A long, exposed helical surface poses a chemical problem for a binder: its nonpolar patches are scattered among arginines, glutamines and glutamates, and a partner has to cover the former without stranding the polar groups of the latter. The target here is the flagellar protein FliJ from Phycisphaerae.

Target sequence: MARFRFELQAVLDLRERVERDRQIVVAELEAQRVALEDVIRQCQESLVQERATLRAMLEGSDLRAARQQYAVAGRLTSRAQRAVLELAGVHKRLEAARAALLEASRQRKAVELLRERRYEEWKHAQDKAEAAALDELAVMRAGVEVGFGPAGGEAA

The starting design is a 70-residue minibinder, with two helices joined by a loop.

Starting sequence: MTEKEERRRVLERMKAEAERELQELEELVEELKDDGGGSDSALELITAFIIDKREFISELTEMIEMQDAK

Predicted starting complex, target first:
Amino acid sequence: MARFRFELQAVLDLRERVERDRQIVVAELEAQRVALEDVIRQCQESLVQERATLRAMLEGSDLRAARQQYAVAGRLTSRAQRAVLELAGVHKRLEAARAALLEASRQRKAVELLRERRYEEWKHAQDKAEAAALDELAVMRAGVEVGFGPAGGEAA
Amino acid sequence: MTEKEERRRVLERMKAEAERELQELEELVEELKDDGGGSDSALELITAFIIDKREFISELTEMIEMQDAK
């Protein structure tokens, strides 16, 4: 049967699975990063609005409303601070996860290059065997015309 | 216990709270810079909070000074 079989295919399949697992981890952390950045941005946008409202209350001497409004602003600031701390942690985990993905990709690529080399070696051997078979057929046709077959062949 | 005195007390409290929050934000920025792993967007976002907080403190300071000038 003239089919290429790669003896390390199971190793390649495993490394492809590990690489995909690492990609999933990176994608999950990137989603967390984006979500945290959105929280912080939304807090800042809300704070700008709350500041305008607060200023109006203070100018109008509505002190009870102003104190209540400032408590809202304080909660927005606290939420943003917590999100920034979480974001710093996510960045550290992303750095590690990206390094793990790069290593998994290198390991998968190394086996892929080996498979490519083995395929080329197998294909060269197949092409050589095919050419030899065609040459043998041509010799047999020439021998039929002159009445003899090839001499000195190898035993099979 | 006048409305003027109550207003000043409220403004002073708000200013003190804002100053504590500003200090916390500034410490967070230094922590992020020391890590070297902070995103530029995280520093930009927190810097926006710092700028806003400083402006608010300045506004409160002006309000207190205007009230005392009367």

All structures and binding outcomes here are computer predictions, judged by a model's score for the interface, and none is measured. Each variant is built on the best design so far, the incumbent, and compared with it. Substitutions always refer to the binder.

## Variant 1: M14F/G38S

M14F/G38S ranks better than the starting design and becomes the incumbent. In the first helix, M14 lies against target L54, L58 and Y70; F14 keeps the last two and reaches A66 and R67. In the loop, G38 has no steady partner, whereas S38 makes a backbone hydrogen bond with target H91. Either the broad ring or the loop contact could help, and this variant cannot separate them.

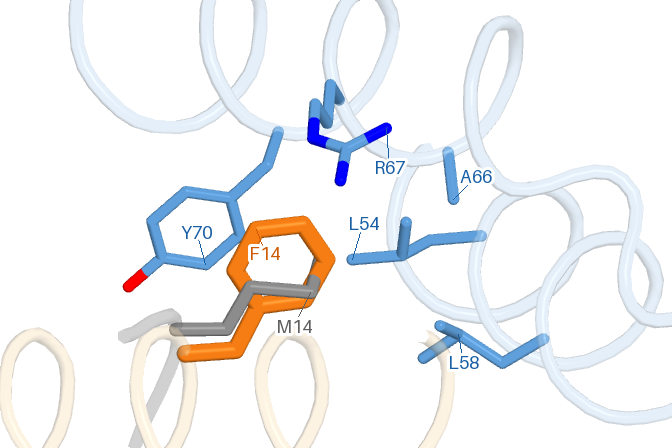
M14F is shown with target L54, L58, A66, R67 and Y70, with the old side chain gray, the new one orange and target residues blue. Dashes in these pictures mark polar contacts in a single prediction; the description keeps to bonds found in a majority of the models.

## Variant 2: E17T

E17T ranks about level with the incumbent and is not kept. Glutamate and threonine both rest against target Y70, so this first-helix contact does not seem to need a negative charge.

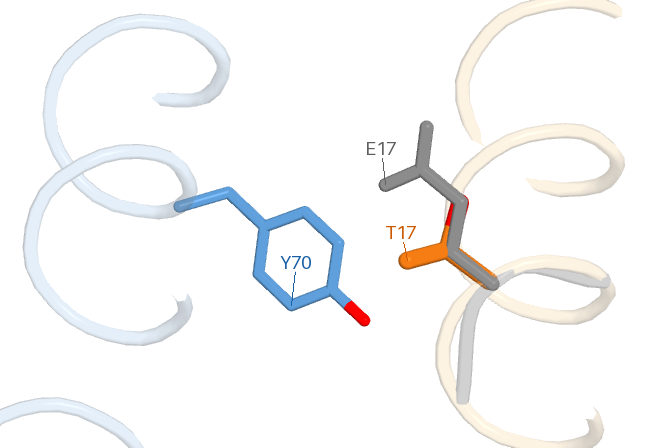
E17T is shown beside target Y70.

## Variant 3: D52E

By the score, D52E is neither superior nor inferior, and the incumbent stays. In the second helix, the longer acid retains the salt bridge to target R51 and adds a backbone hydrogen bond with it. Hydrogen bonds to target S61 and H91 disappear elsewhere, perhaps offsetting any gain.

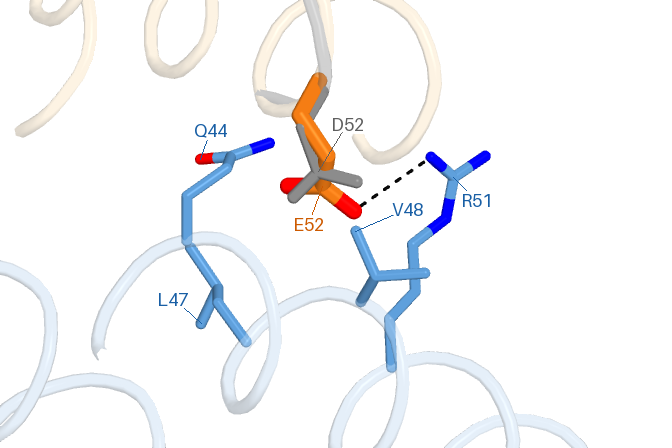
D52E is shown with target Q44, L47, V48 and R51.

## Variant 4: L11R/E17W/L28R

L11R/E17W/L28R is predicted to diminish binding sharply and is discarded. R11 trades nonpolar contact with target L58 for a hydrogen bond to its backbone, while W17 still meets Y70. R28 touches target L85 but loses V84. Placing charges against two nonpolar patches is a plausible cost, although no single substitution can be blamed.

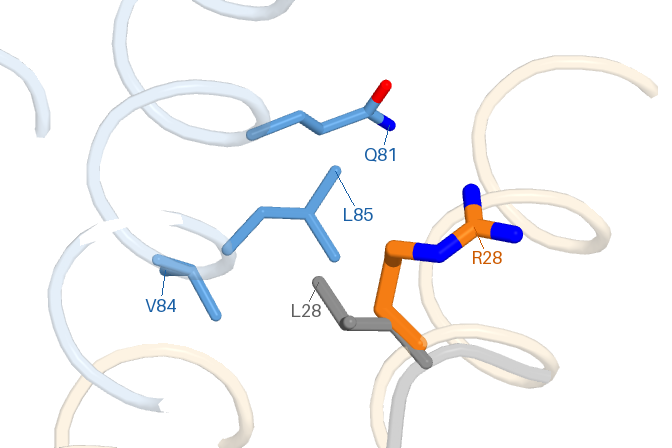
L28R is shown with target Q81, V84 and L85.

## Variant 5: E21I/S38G

The model finds E21I/S38G less likely to bind, so it is dropped. I21 settles against target T77, which E21 only grazes. Restoring glycine removes the loop's backbone hydrogen bond with target H91, and binder S41 loses its bond to that histidine too. A looser loop may be responsible, but I21 could also contribute.

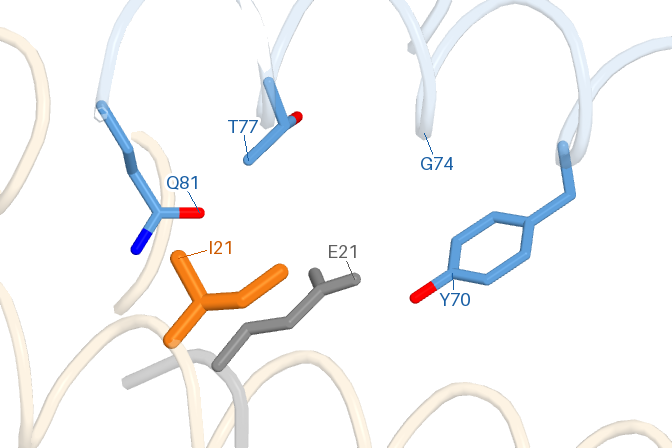
E21I is shown with target Y70, G74, T77 and Q81.

## Variant 6: R7K

R7K leaves predicted binding essentially unchanged and is not adopted. Near the start of the first helix, lysine reproduces the arginine's contacts with the target: hydrogen bonds to S61 and the L58 backbone, and packing with L63.

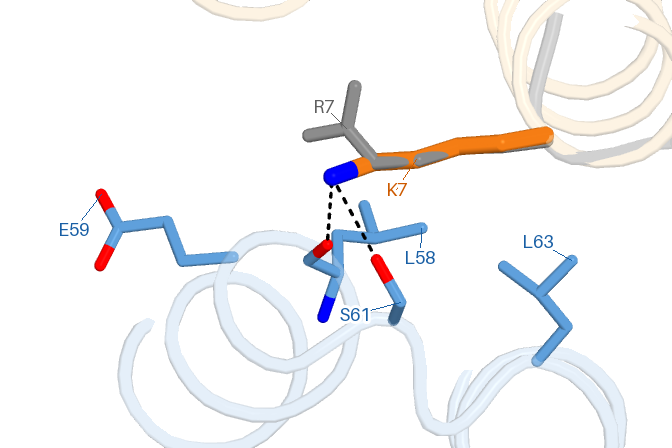
R7K is shown with target L58, E59, S61 and L63.

## Variant 7: L25W

L25W is predicted to boost binding and is carried forward. Midway along the first helix, leucine touches only target Q81, whereas tryptophan spreads over T77, A80, Q81 and V84. Binder E21 also gains contact with T77, and E24 hydrogen-bonds to Q81. The gain belongs to this one substitution, probably because the large indole covers surface that leucine cannot reach.

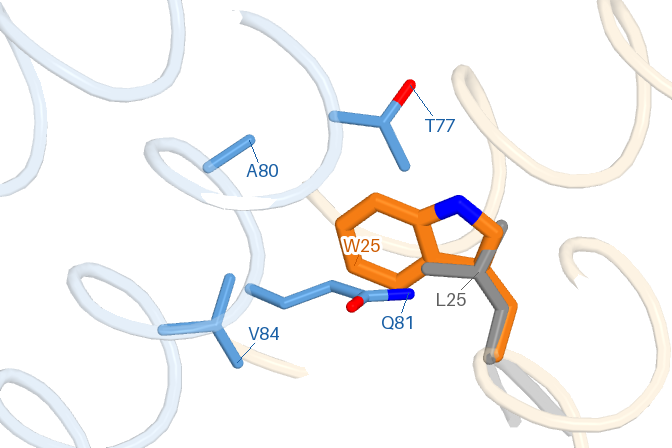
L25W is shown with target T77, A80, Q81 and V84.

## Variant 8: R7Y/F14V/L28A

R7Y/F14V/L28A is far inferior by the score and is rejected. Y7 keeps the hydrogen bond to the target's L58 backbone but loses the one to S61. V14 retains only target Y70, giving up L54, L58, A66 and R67, and A28 no longer reaches Q81 or L85. Shrinking two nonpolar side chains probably leaves gaps, though the three effects are not separable.

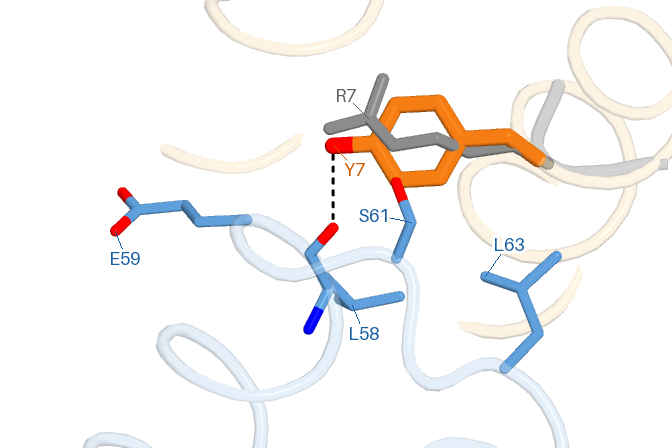
R7Y is shown with target L58, E59, S61 and L63.

## Variant 9: A18V/S39E/E55A

A18V/S39E/E55A ranks worse, and the incumbent stands. V18 presses against target Y70 in place of the backbone hydrogen bond made by A18, and binder F56 loses touch with that tyrosine. In the loop, E39 merely brushes target H91. A55 gives up a salt bridge to target R51. Disturbance around Y70 and the lost charge pair are both possible causes.

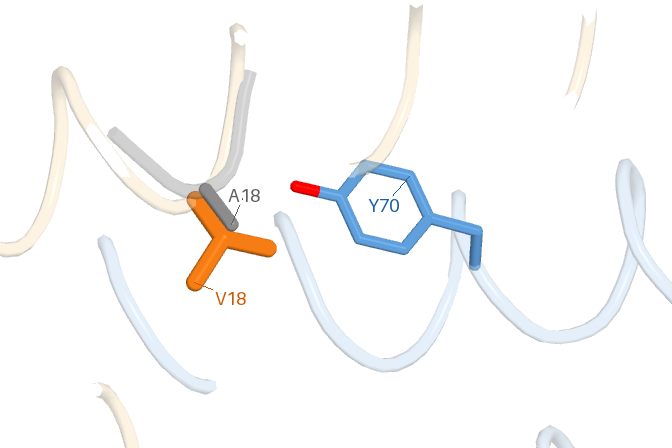
A18V is shown beside target Y70.

## Variant 10: L11Y/E31M

L11Y/E31M is about as likely to bind as the incumbent, by the model, and is set aside. Y11 preserves the packing with target L58 and adds a hydrogen bond to its backbone. M31 firms up a marginal contact with target L85. Binder E6 loses target L63 and R7 loses S61, so gains and losses may cancel.

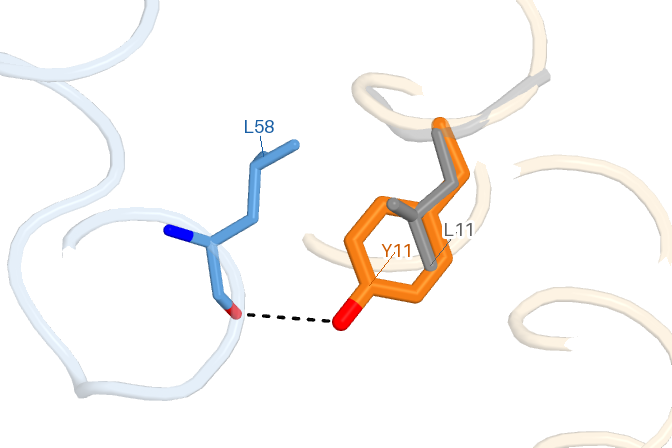
L11Y is shown beside target L58.

## Variant 11: L32V/E55D

The ranking hardly moves with L32V/E55D, which is not kept. Leucine and valine at 32 both only skim target V84 and A88. The shorter D55 loses the salt bridge to target R51, which suggests that this particular pair is dispensable here.

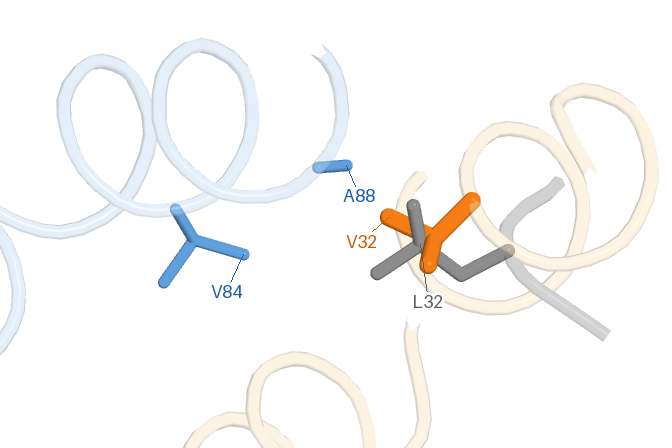
L32V is shown with target V84 and A88.

## Variant 12: V10T

V10T is on a par by the score, leaving the incumbent in place. Threonine, similar in shape to valine, stays against target L63 and adds a hydrogen bond to R67. Such a bond competes with water, which may explain the lack of benefit.

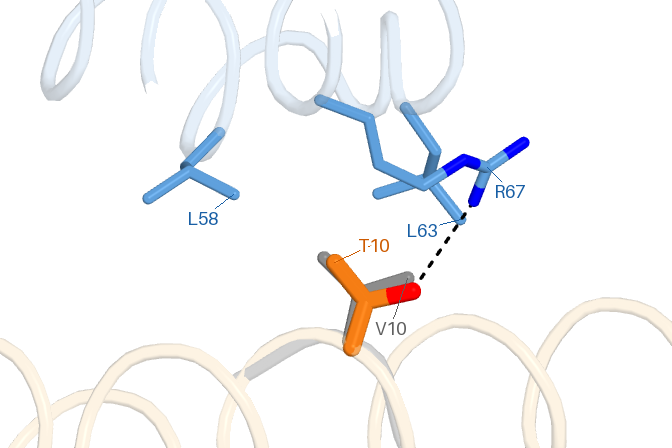
V10T is shown with target L58, L63 and R67.

## Variant 13: L32Y

L32Y has no clear effect on predicted binding and is not retained. Where leucine hardly reaches the target, tyrosine lies across V84, L87, A88 and H91 and hydrogen-bonds to the histidine. Only the contact of binder E21 with target T77 is lost. The contacts do not explain why this extra coverage brings no gain.

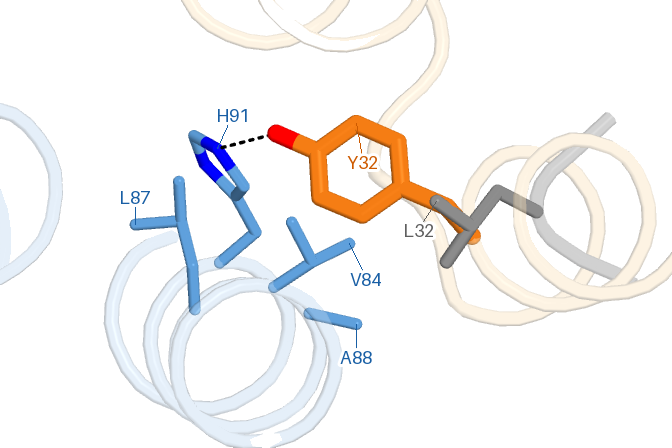
L32Y is shown with target V84, L87, A88 and H91.

## Variant 14: E3I/E6H/E21S

E3I/E6H/E21S ranks much the same, so the incumbent continues. I3 loses a faint contact with target S61, H6 keeps L63 but drops the salt bridge to R67, and S21 draws back from T77. These first-helix glutamates appear to contribute little on balance.

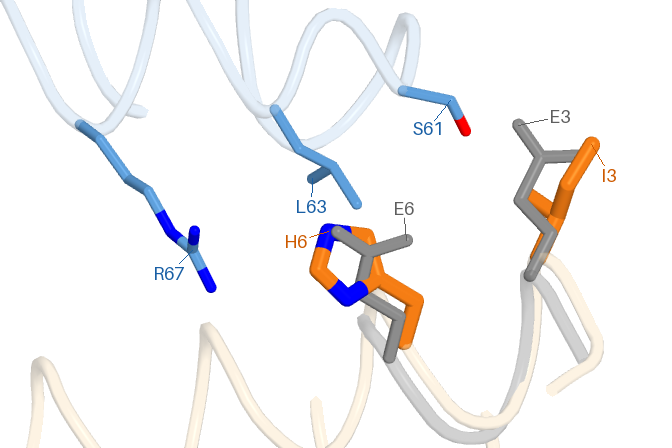
E6H and E3I are shown with target S61, L63 and R67.

## Variant 15: F14Y

By the model, F14Y is no more or less likely to bind, and phenylalanine stays. Tyrosine holds target L58 and Y70 but lets go of L54, A66 and R67. The two retained contacts may be the ones that matter most.

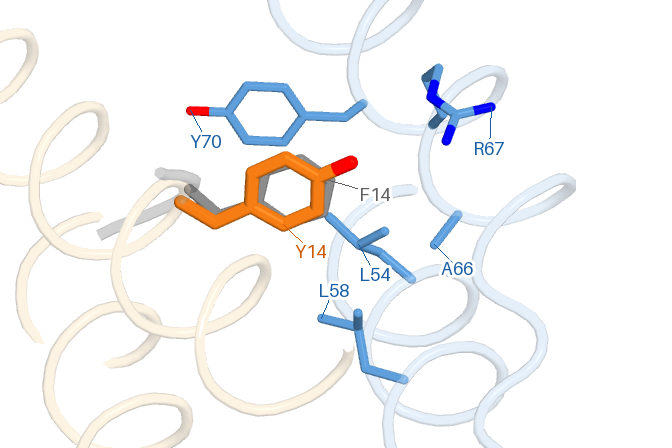
F14Y is shown with target L54, L58, A66, R67 and Y70.

## Variant 16: F14M

The reversion F14M is comparable by the score and is not taken up. Methionine reaches target L58, A66, R67 and Y70, missing only L54. An aromatic ring thus seems unnecessary here. This hints that G38S mattered in variant 1, although the surrounding design has since changed.

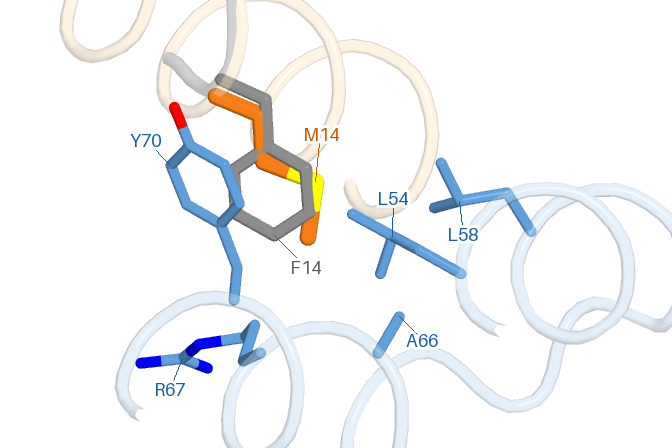
F14M is shown with target L54, L58, A66, R67 and Y70.

## Variant 17: A42I/D52N/E55D

A42I/D52N/E55D is superior by the score and becomes the incumbent. Early in the second helix, A42 touches only target L87, while I42 extends to A88 and H91; binder S39 also gains a hydrogen bond to H91. N52 replaces its salt bridge to target R51 with a hydrogen bond and meets V48. D55 pairs with R51, unlike in variant 11. Fuller packing and a rearranged polar network are both plausible contributors, but neither is isolated.

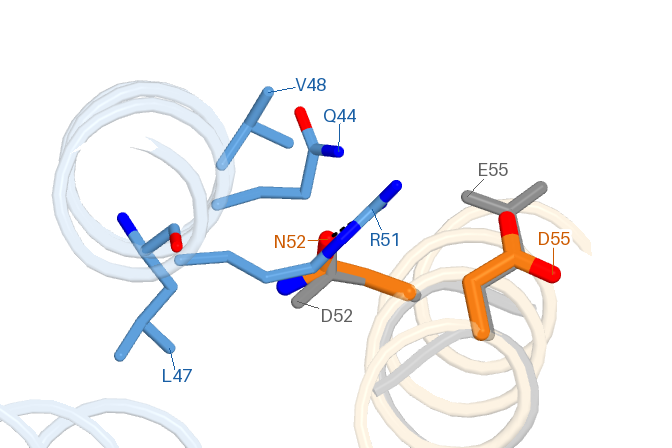
D52N and E55D are shown with target Q44, L47, V48 and R51.

## Variant 18: L28M/S39Y/A48K

Predicted binding holds steady with L28M/S39Y/A48K, which is not adopted. M28 preserves contact with target V84 and L85 and adds Q81. Y39 exchanges a hydrogen bond to target H91 for packing with A88 and H91, and K48 meets Q44 as alanine does. Each replacement appears to offer an equivalent fit.

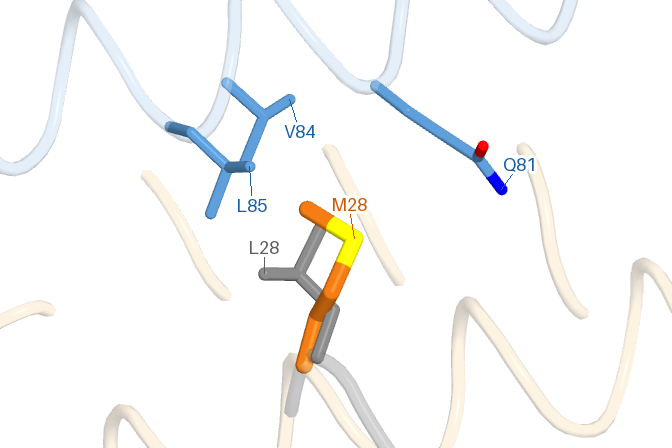
L28M is shown with target Q81, V84 and L85.

## Variant 19: R7L

R7L ranks about even with the incumbent and is not kept. Leucine remains against target L63 but cannot make the side-chain hydrogen bonds to S61 and the L58 backbone. Those bonds therefore seem optional.

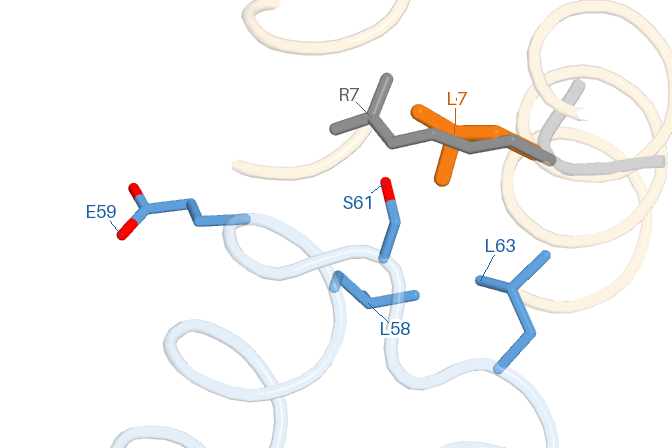
R7L is shown with target L58, E59, S61 and L63.

## What the target wants

The best design overall is variant 17, which carries M14F/L25W/G38S/A42I/D52N/E55D. It ranks far better than the start, and its interface is predicted with confidence.

Final sequence: MTEKEERRRVLERFKAEAERELQEWEELVEELKDDGGSSDSILELITAFIINKRDFISELTEMIEMQDAK

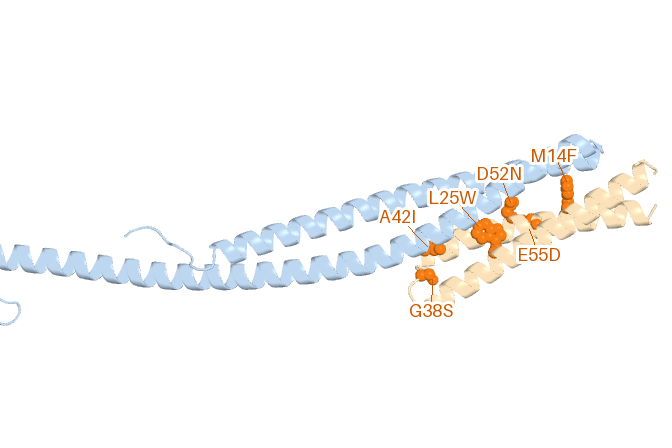
The final complex is shown with the target pale blue, the binder pale orange and side chains that differ from the start as orange spheres.

The predictions favor substantial nonpolar side chains along the first helix. The clearest case is tryptophan at binder position 25, over target T77, A80 and Q81. Position 14 accepts phenylalanine, tyrosine or methionine against target L58 and Y70. Leucine or tyrosine suits position 11 beside L58, and leucine or methionine suits position 28 over V84 and L85.

Near target H91, the favored combination has serine at binder position 38 and isoleucine at 42. Facing target R51, it has asparagine at 52 and aspartate at 55, though all four arrived with other substitutions. Further along the binding face of the second helix, the model places binder F49 against target I40, C43, Q44, L47 and A80, and F56 against R51, L54 and Y70; neither is varied here.

The predictions caution against small side chains at 14 and 28, arginine at 11 and 28, glycine at 38, and A18V combined with S39E and E55A, always on evidence from multiple substitutions. Positions 7, 10, 17 and 32 tolerate the single substitutions tried, and an extra hydrogen bond or a wider contact does not by itself ensure better predicted binding.